The site on tRNA pseudouridine synthase A poses a mixed chemical problem. Lysines, arginines and glutamates lie among a few nonpolar side chains, on a stretch of helix and loop that also exposes backbone groups. A binder has to cover the greasy parts while giving partners to the polar groups it takes out of water.

Target sequence: MRNIKLTIEYDGTDYFGWQIQKRKPTIQGEIKKVLERILKEKIRLTGAARTDSGVHALGQVANFKTTNEKLSTESLNKALNSLLPSDIVIKEVKEVPHSFHARYSAKSKIYRYQILNQFFPRALERRCSWHIPGPLHWRKITEANKYFVGKHDFSLFSVSGSSRKNKQCTVRDFRIRKVKNLYVLQIEANYFLYKMVRRIVGALIEVGRGKIEPEYISVLLHGKASTLRARTAPPHGLFLIKVKY

Starting design, a minibinder of 93 residues: DDDDDDDDDDDFNFSSDFSVDSDGSMTLRKRGKNSNGTTADKEFHLLKGKIFIHFSYRGEDYYFSVKASDYTPFSLASNFTLKDLYKLYKKSR

Predicted complex (target, then binder):
Amino acid sequence: MRNIKLTIEYDGTDYFGWQIQKRKPTIQGEIKKVLERILKEKIRLTGAARTDSGVHALGQVANFKTTNEKLSTESLNKALNSLLPSDIVIKEVKEVPHSFHARYSAKSKIYRYQILNQFFPRALERRCSWHIPGPLHWRKITEANKYFVGKHDFSLFSVSGSSRKNKQCTVRDFRIRKVKNLYVLQIEANYFLYKMVRRIVGALIEVGRGKIEPEYISVLLHGKASTLRARTAPPHGLFLIKVKY
Amino acid sequence: DDDDDDDDDDDFNFSSDFSVDSDGSMTLRKRGKNSNGTTADKEFHLLKGKIFIHFSYRGEDYYFSVKASDYTPFSLASNFTLKDLYKLYKKSR
């Protein structure tokens, strides 16, 4: 059996996330359907990250095993892209060792969140950024950002309400930069809780509004604070950039 | 802000929860509900020479700190209405 790795780009707007659901279009579902058509066998497609409904990706990773020995990775790439909807693109097809698992082999993931902070919206960027018209104290957001780096309890930055013992995550890097008209927040961690990046961005926006003092982020990560009442950032500003192995 | 109709503490019935950790940090939580069913939260964390304050006032949530040399969690929880905490927050900005 060959083990095949896909690197996948998608616009998540019209999808109910990565993970297959009953009677709903999903990224995994579309790719699985096309793979089974090409290979004429049942396919178990495993993704590295379960991106939420409306979340985008530039570098989602998935793998599957196949008994097909004839089709080259180059030919499979071409066939996939010719049959998939235009909002899903296979960027790379590689044969990988049998032990490779898209989720369990991953060491870290990188997400990006894009914010348009100016009075007027931009029509062409509306599907890939969160428009915030009011002023934000970006120096305070940058100060608050530093507290997330390292190993912390991120339970307040999840909506699952899970009592999982693995609520601790290690954020390796978290940077903010301005690219043209957008503020770009980019975070790398070993693990992300459900809606974690979107909860973090929501809190940072409240920091920028002056509702949360930057150092209070450390209290929220201490595990003793009872609540975080901040809007969860919308999914359309979020991108899965890369999975590191 | 002094002249506004608001949700002062005198209409709320608060319950309290207090803890002290082995490092000497302290947490005081007060949760309140008025006769209309409106809820209000106050939470005070003493650590590293500061008191970190979360409070809800007029539908908004505020998270800030003050110097522990100026206050205690108990003095803030007992002697400050929600409106007083808001004034303190505005002063700290």
């Amino acid at each position: 059996m060959r083990n095949i790795k896909l690197t996948i780009e998608y616009d998540g707007t019209d999808y109910f996330g990565w993970q297959i659901q009953k009677r709903k279009p999903t990224i995994q579902g579309e790719i699985k359907k096309v793979l089974e058509r090409i290979l004429k066998e049942k396919i178990r497609l495993t993704g590295a990250a379960r991106t939420d409904s409306g979340v985008h990706a530039l570098g989602q990773v998935a793998n599957f095993k196949t008994t097909n020995e004839k089709l080259s990775t180059e030919s499979l790439n071409k066939a996939l892209n010719s049959l998939l909807p235009s909002d899903i693109v296979i960027k790379e097809v590689k044969e990988v060792p049998h032990s490779f698992h898209a989720r369990y082999s991953a060491k870290s993931k990188i997400y990006r969140y894009q914010i348009l902070n100016q009075f007027f919206p931009r029509a062409l960027e509306r599907r890939c950024s969160w428009h915030i018209p009011g002023p934000l104290h970006w120096r305070k957001i940058t100060e608050a950002n530093k507290y997330f780096v390292g190993k912390h309890d991120f339970s307040l930055f999840s909506v699952s309400g899970s009592s999982r013992k693995n609520k601790q995550c290690t954020v390796r890097d978290f940077r903010i930069r301005k690219v043209k008209n957008l503020y770009v927040l980019q975070i790398e961690a070993n693990y992300f809780l459900y809606k974690m990046v979107r909860r973090i961005v929501g809190a940072l926006i409240e920091v920028g509004r002056g509702k949360i003092e930057p150092e209070y982020i450390s209290v929220l990560l201490h595990g003793k604070a009872s609540t975080l009442r901040a809007r969860t950032a919308p999914p359309h500003g979020l991108f899965l950039i890369k999975v590191k192995y | 802000d002094d002249d506004d109709d608001d949700d002062d503490d005198d209409d709320f019935n608060f319950s309290s929860d207090f803890s002290v950790d082995s490092d000497g940090s302290m947490t005081l939580r007060k949760r309140g509900k008025n006769s209309n069913g409106t809820t209000a939260d106050k939470e005070f964390h003493l650590l590293k020479g500061k008191i970190f304050i979360h409070f809800s006032y007029r539908g908004e949530d505020y998270y800030f700190s003050v110097k522990a040399s100026d206050y205690t969690p108990f003095s803030l929880a007992s002697n400050f209405t929600l409106k007083d905490l808001y004034k303190l927050y505005k002063k700290s900005r």

Nothing here is measured in a lab: the structures are predicted, and each effect is judged by the prediction model's score for the interface.

At the start, the binder meets the site mostly through its strands. Strand 5 pairs with the target's loop at K211 and E213, strands 3 and 4 face the helix carrying E215, Y216 and V219, and polar side chains reach toward the target's K224, S226 and R229.

## Design 1: D61G

The swap D61G, on binder strand 5, is predicted to be harmless but no help. The aspartate lies against the target's R229 and forms a salt bridge with it, whereas glycine only grazes R229 and K211. Binder Y63 picks up a hydrogen bond to the backbone of target T227. Either this compensates or the exposed salt bridge is worth little, and the starting design stays.

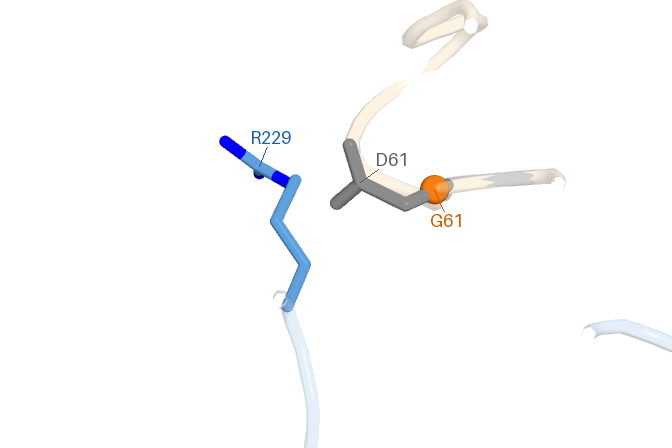
D61G beside target R229, with the old side chain in gray, the new one in orange and the target in blue. Throughout, dashed lines are the polar contacts of just the one model drawn; some don't hold up in repeat predictions, and the text doesn't count them.

## Design 2: Y63T

With Y63T, also on strand 5, the design is far inferior by the score. The tyrosine's backbone hydrogen-bonds to the backbone of target K211 and E213, while its ring rests on I212 and Y216 and its hydroxyl reaches the backbone of R229. With threonine, the model cannot place the binder reliably. Threonine suits a strand and keeps the same backbone groups, so the likely cause is the missing ring and its long reach. Y63 stays.

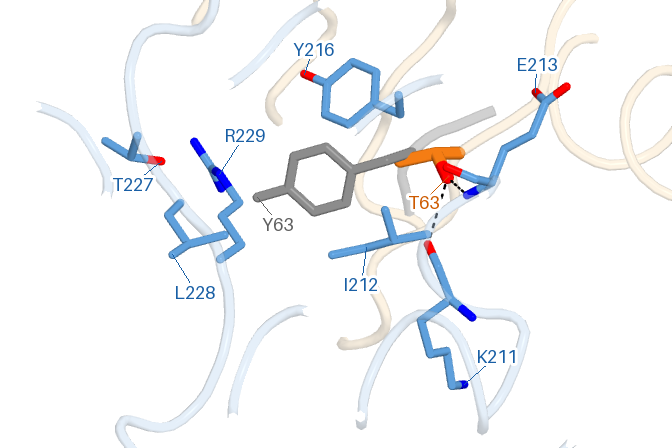
Y63T with target K211, I212, E213, Y216 and T227 to R229.

## Design 3: L47W

L47W, on strand 3, is expected to give a stronger binder. Leucine only brushes the target's V219, but tryptophan spreads across S218, V219, H222 and K224. Its broad ring probably helps by covering surface that leucine cannot reach, including the nonpolar stem of the lysine. This becomes the best design so far, and W47 is carried forward.

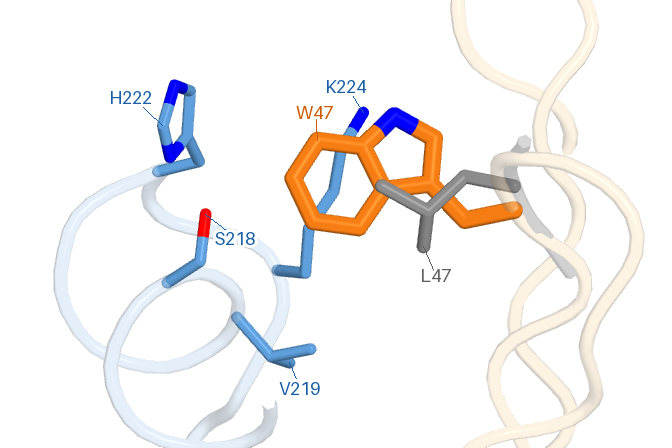
L47W with target S218, V219, H222 and K224.

## Design 4: F52H/Y89W

The pair F52H/Y89W is predicted to be very harmful. On strand 4, phenylalanine lies over target E215, Y216 and V219; the smaller, more polar histidine keeps Y216 and V219 but loses E215. On binder helix 3, tryptophan retains the hydrogen bond that Y89 makes to the backbone of target G210, but no longer sits snugly against that residue. Both positions lose close contact, so either could be responsible, and neither swap is kept.

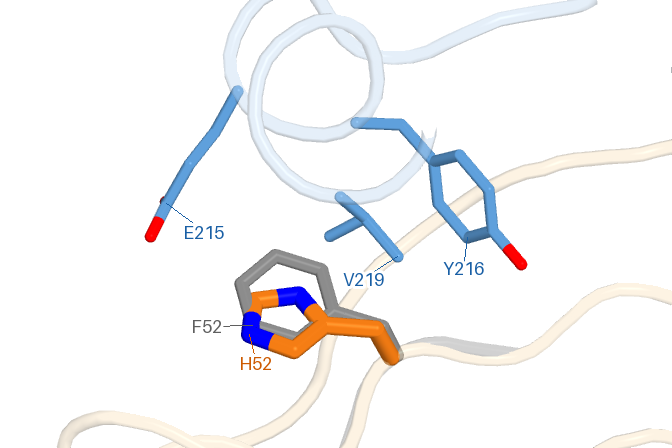
F52H with target E215, Y216 and V219.

## Design 5: F52Y/Y63K

F52Y/Y63K scores as far inferior to the best design so far. No dependable bound arrangement emerges, so there are no new contacts to read. Tyrosine adds a hydroxyl to the binder ring that covers the target helix, and lysine puts a flexible, charged chain where a ring meets target I212 and Y216. Design 2 makes the loss of Y63 the natural suspect, though F52Y cannot be cleared. Both are dropped.

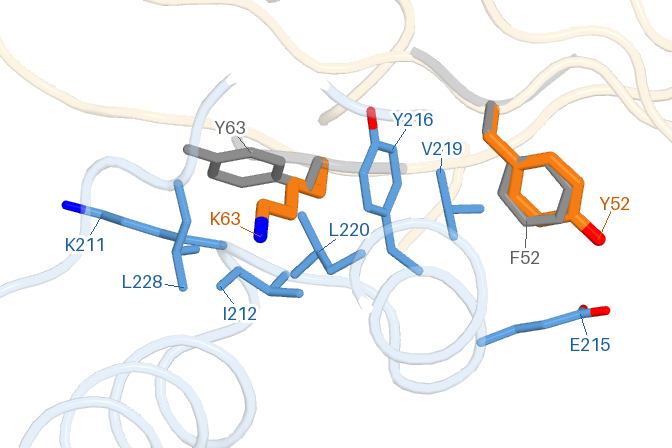
F52Y/Y63K laid onto the earlier design's pose, with target K211, I212, E215, Y216, V219, L220 and L228.

## Design 6: H45I/F52W

The combination H45I/F52W is superior by the score. On strand 3, histidine touches target V219 and K224, while isoleucine settles against K224 and A225. Tryptophan at 52 covers the same E215, Y216 and V219 as phenylalanine, with a larger ring. Nearby, binder E43 gains contact with A225, although W47 loses S218 and binder E60 comes close to the like-charged target E206.

A more nonpolar face over this part of the target is a plausible explanation, but the credit cannot be divided between the swaps. Both join W47 in the best design so far.

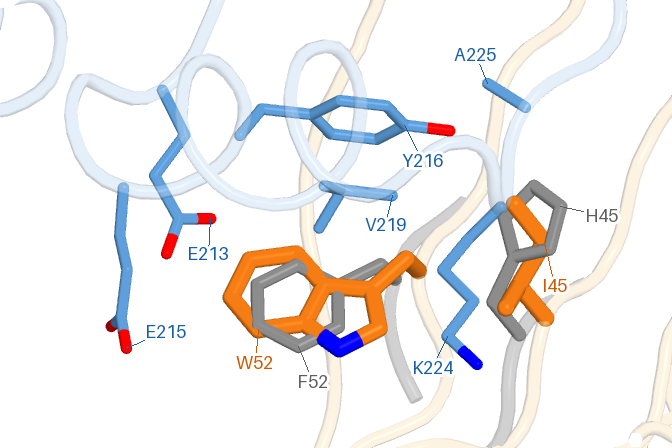
H45I/F52W with target E213, E215, Y216, V219, K224 and A225.

## Design 7: T39D

T39D, in a binder loop, leaves the score about level. Threonine hardly reaches target R229, whereas aspartate lies against it and forms a salt bridge. An ion pair at the surface must pay for the water that both charges give up, which may cancel its benefit here. The swap is not kept.

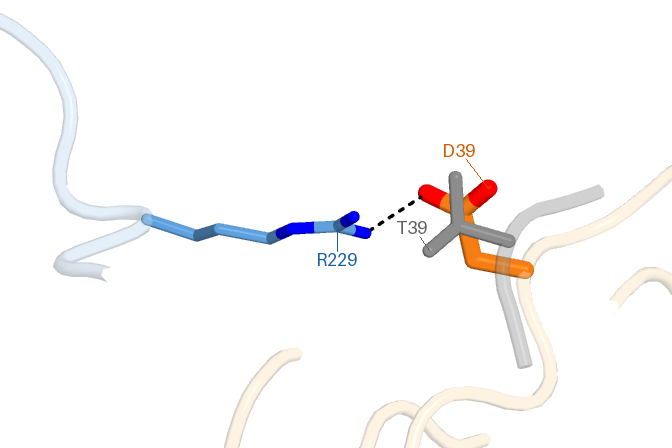
T39D beside target R229.

## Design 8: S92T

For S92T the prediction is neutral. The position is near the end of binder helix 3, and neither serine nor threonine has a lasting contact with the target. Binder R29 ends up near the like-charged target R229, with no evident cost. The best design so far is unchanged.

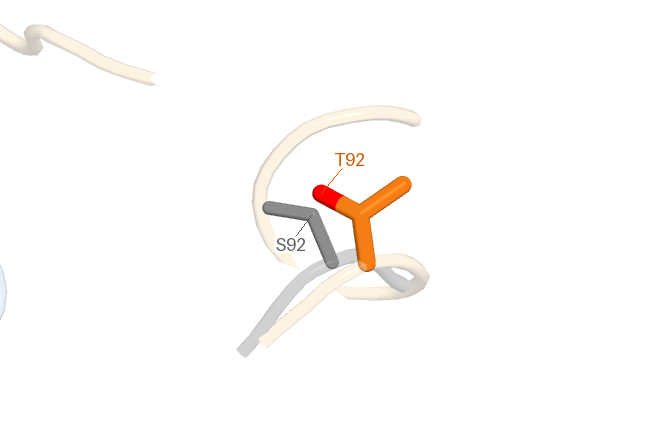
S92T, with no target residue close enough to be drawn.

## Design 9: I53Y/Y62D

I53Y/Y62D is expected to be a much weaker binder. Position 53, on strand 4, only skims target Y216 with either side chain. On strand 5, Y62 rests against target K211, and aspartate replaces that contact with a salt bridge. Binder Y89 loses its hydrogen bond to G210, while E43 gains contact with S226 and E60 moves clear of E206.

Aspartate is a poor strand former and cannot cover a lysine's stem as a ring does, so it may loosen the pairing with the target. The bulkier Y53 could equally disturb the binder's fold. Neither is carried forward.

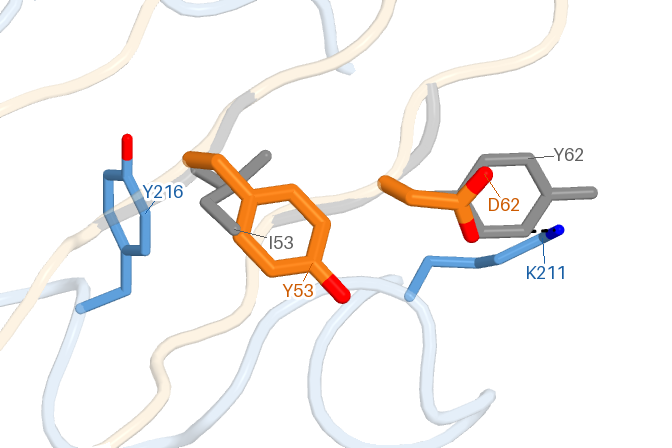
I53Y/Y62D with target K211 and Y216.

## Design 10: D41I/D61N

Together, D41I/D61N make little difference to the score. In the best design so far, neither aspartate still forms its starting salt bridge with target R229. Isoleucine at loop position 41 turns a glancing contact with R229 into a close one, and asparagine at 61 lies against it as aspartate does. Binder T39 and H54 also engage R229, and E60 gains a salt bridge with target R209. These added contacts bring no predicted gain, and the swaps are set aside.

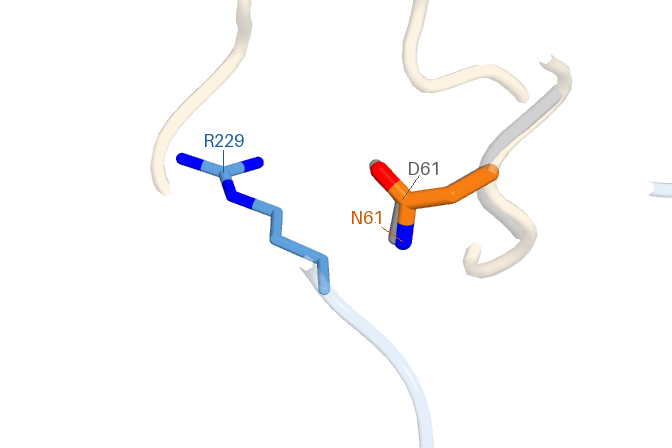
D61N, from the D41I/D61N design, beside target R229.

## Design 11: D5E/D41I

D5E/D41I is neither superior nor inferior by the score. Position 5, in the binder's acidic first helix, stays out of steady contact with the target. I41 again leans on target R229, while binder E43 loses its contact with A225. As in design 10, nonpolar contact with this arginine comes with no net benefit, and neither swap is kept.

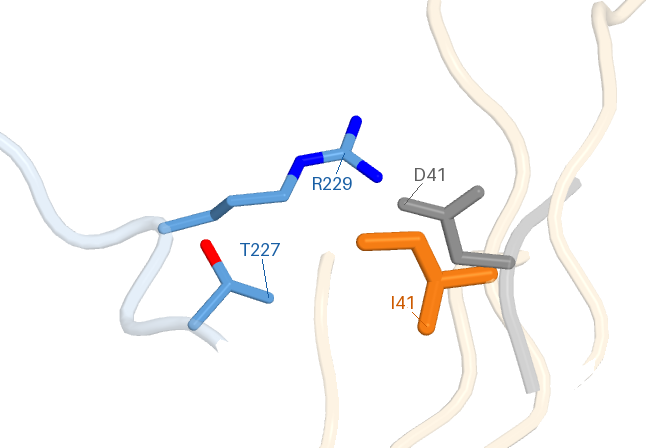
D41I with target T227 and R229.

## Design 12: D61N

On its own, D61N is predicted to be harmless, without improving anything. Asparagine is close to aspartate in shape and rests against target R229 in the same way. Taken with design 1, this suggests that binder position 61 does not need a negative charge. The best design so far stands.

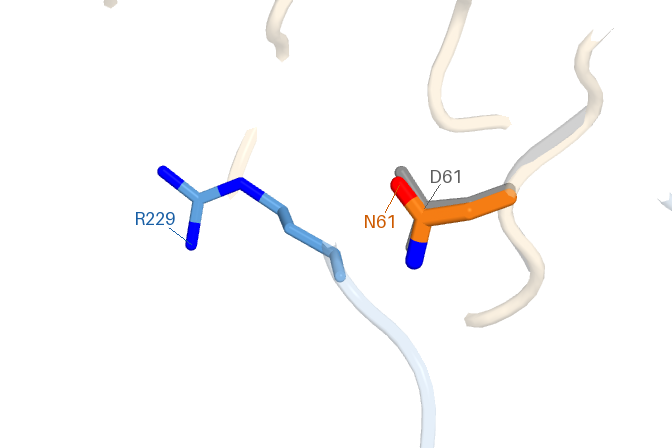
D61N beside target R229.

## Design 13: D23L

A weaker binder is expected from D23L. This loop aspartate forms a salt bridge with target K224, which leucine scarcely touches, and binder W47 regaining S218 does not make up the difference. Unlike the charge at 61, this one appears to matter, perhaps because K224 is partly covered by binder I45 and W47 and has more need of a partner. Leucine might also suit the loop less well. D23 stays.

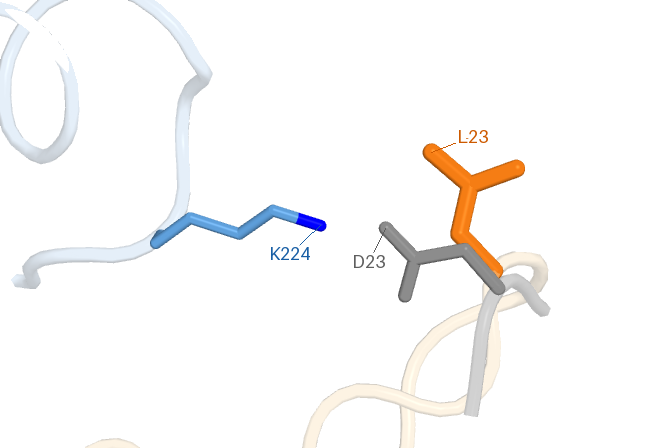
D23L beside target K224.

## Design 14: R31M

R31M, on strand 2, comes out about even by the score. Arginine hydrogen-bonds to target S226; methionine gives up that bond and makes only slight contact with R229. In the best design so far, binder R29 and E43 also bond to S226, which may make this partner dispensable. The swap is not adopted.

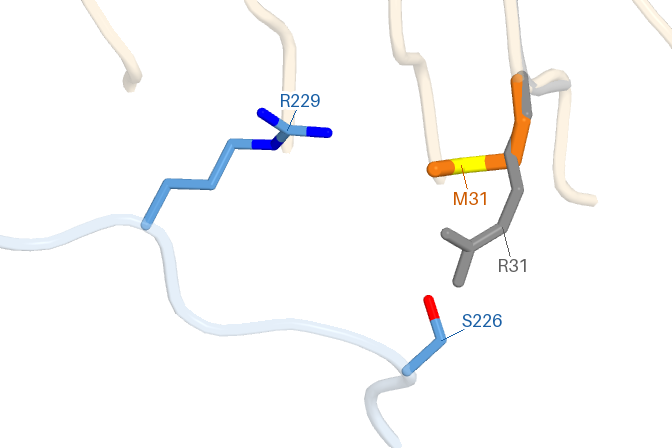
R31M with target S226 and R229.

## Design 15: F64R

The prediction for F64R, on strand 5, is severe harm. Both side chains make only marginal contact with target E213 and Y216, and binder W47 regains S218, so the contacts do not explain the result. Neighbouring side chains on a strand point opposite ways, so F64 probably faces into the binder, where a charge could unsettle the strand that presents Y63 and S65. The swap is rejected.

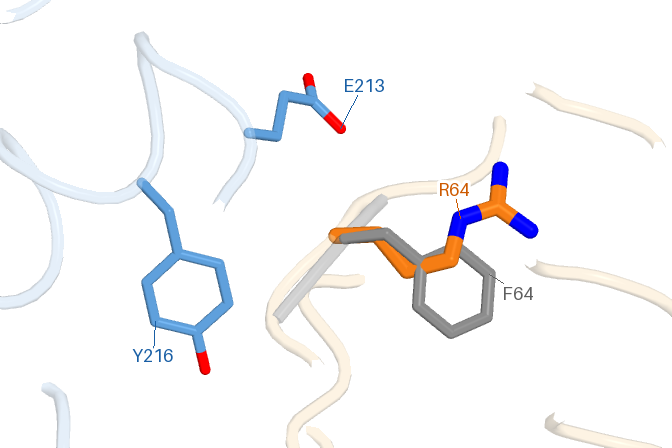
F64R with target E213 and Y216.

## The final design

The best overall is design 6, which carries H45I/L47W/F52W. It is superior to the start by the score, and its interface is predicted with confidence.

Final sequence: DDDDDDDDDDDFNFSSDFSVDSDGSMTLRKRGKNSNGTTADKEFILWKGKIWIHFSYRGEDYYFSVKASDYTPFSLASNFTLKDLYKLYKKSR

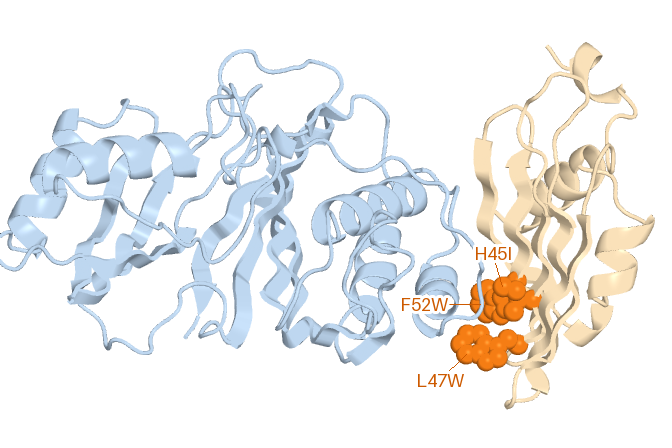
The whole final complex, with the target in pale blue, the binder in pale orange and the side chains that differ from the start as orange spheres.

## What this target wants

The predictions favor a binder strand paired with the backbone of target K211 and E213. Tyrosine at binder position 63 anchors it, covering target I212, Y216 and L228 and bonding to the backbone of R229, while S65 hydrogen-bonds to E213. Beside this, they favor large nonpolar side chains over the target helix and the loop after it: tryptophan at 47 across V219, H222 and K224, and, supported only as a pair, isoleucine at 45 and tryptophan at 52.

Among polar contacts, the clearest predicted preference is for aspartate at binder position 23, which joins D21 and S25 around target K224. Binder K50 pairs with target E215, and R29 and E43 bond to S226, though these go untested. Extra contacts with the side chain of target R229 bring no predicted advantage.

The predictions argue against replacing the ring at 63 with a short or charged side chain, and against arginine at 64, even though that position has little contact with the target. Less certainly, because the swaps come in pairs, they also disfavor histidine at 52, aspartate at 62, and larger side chains at 53 and 89.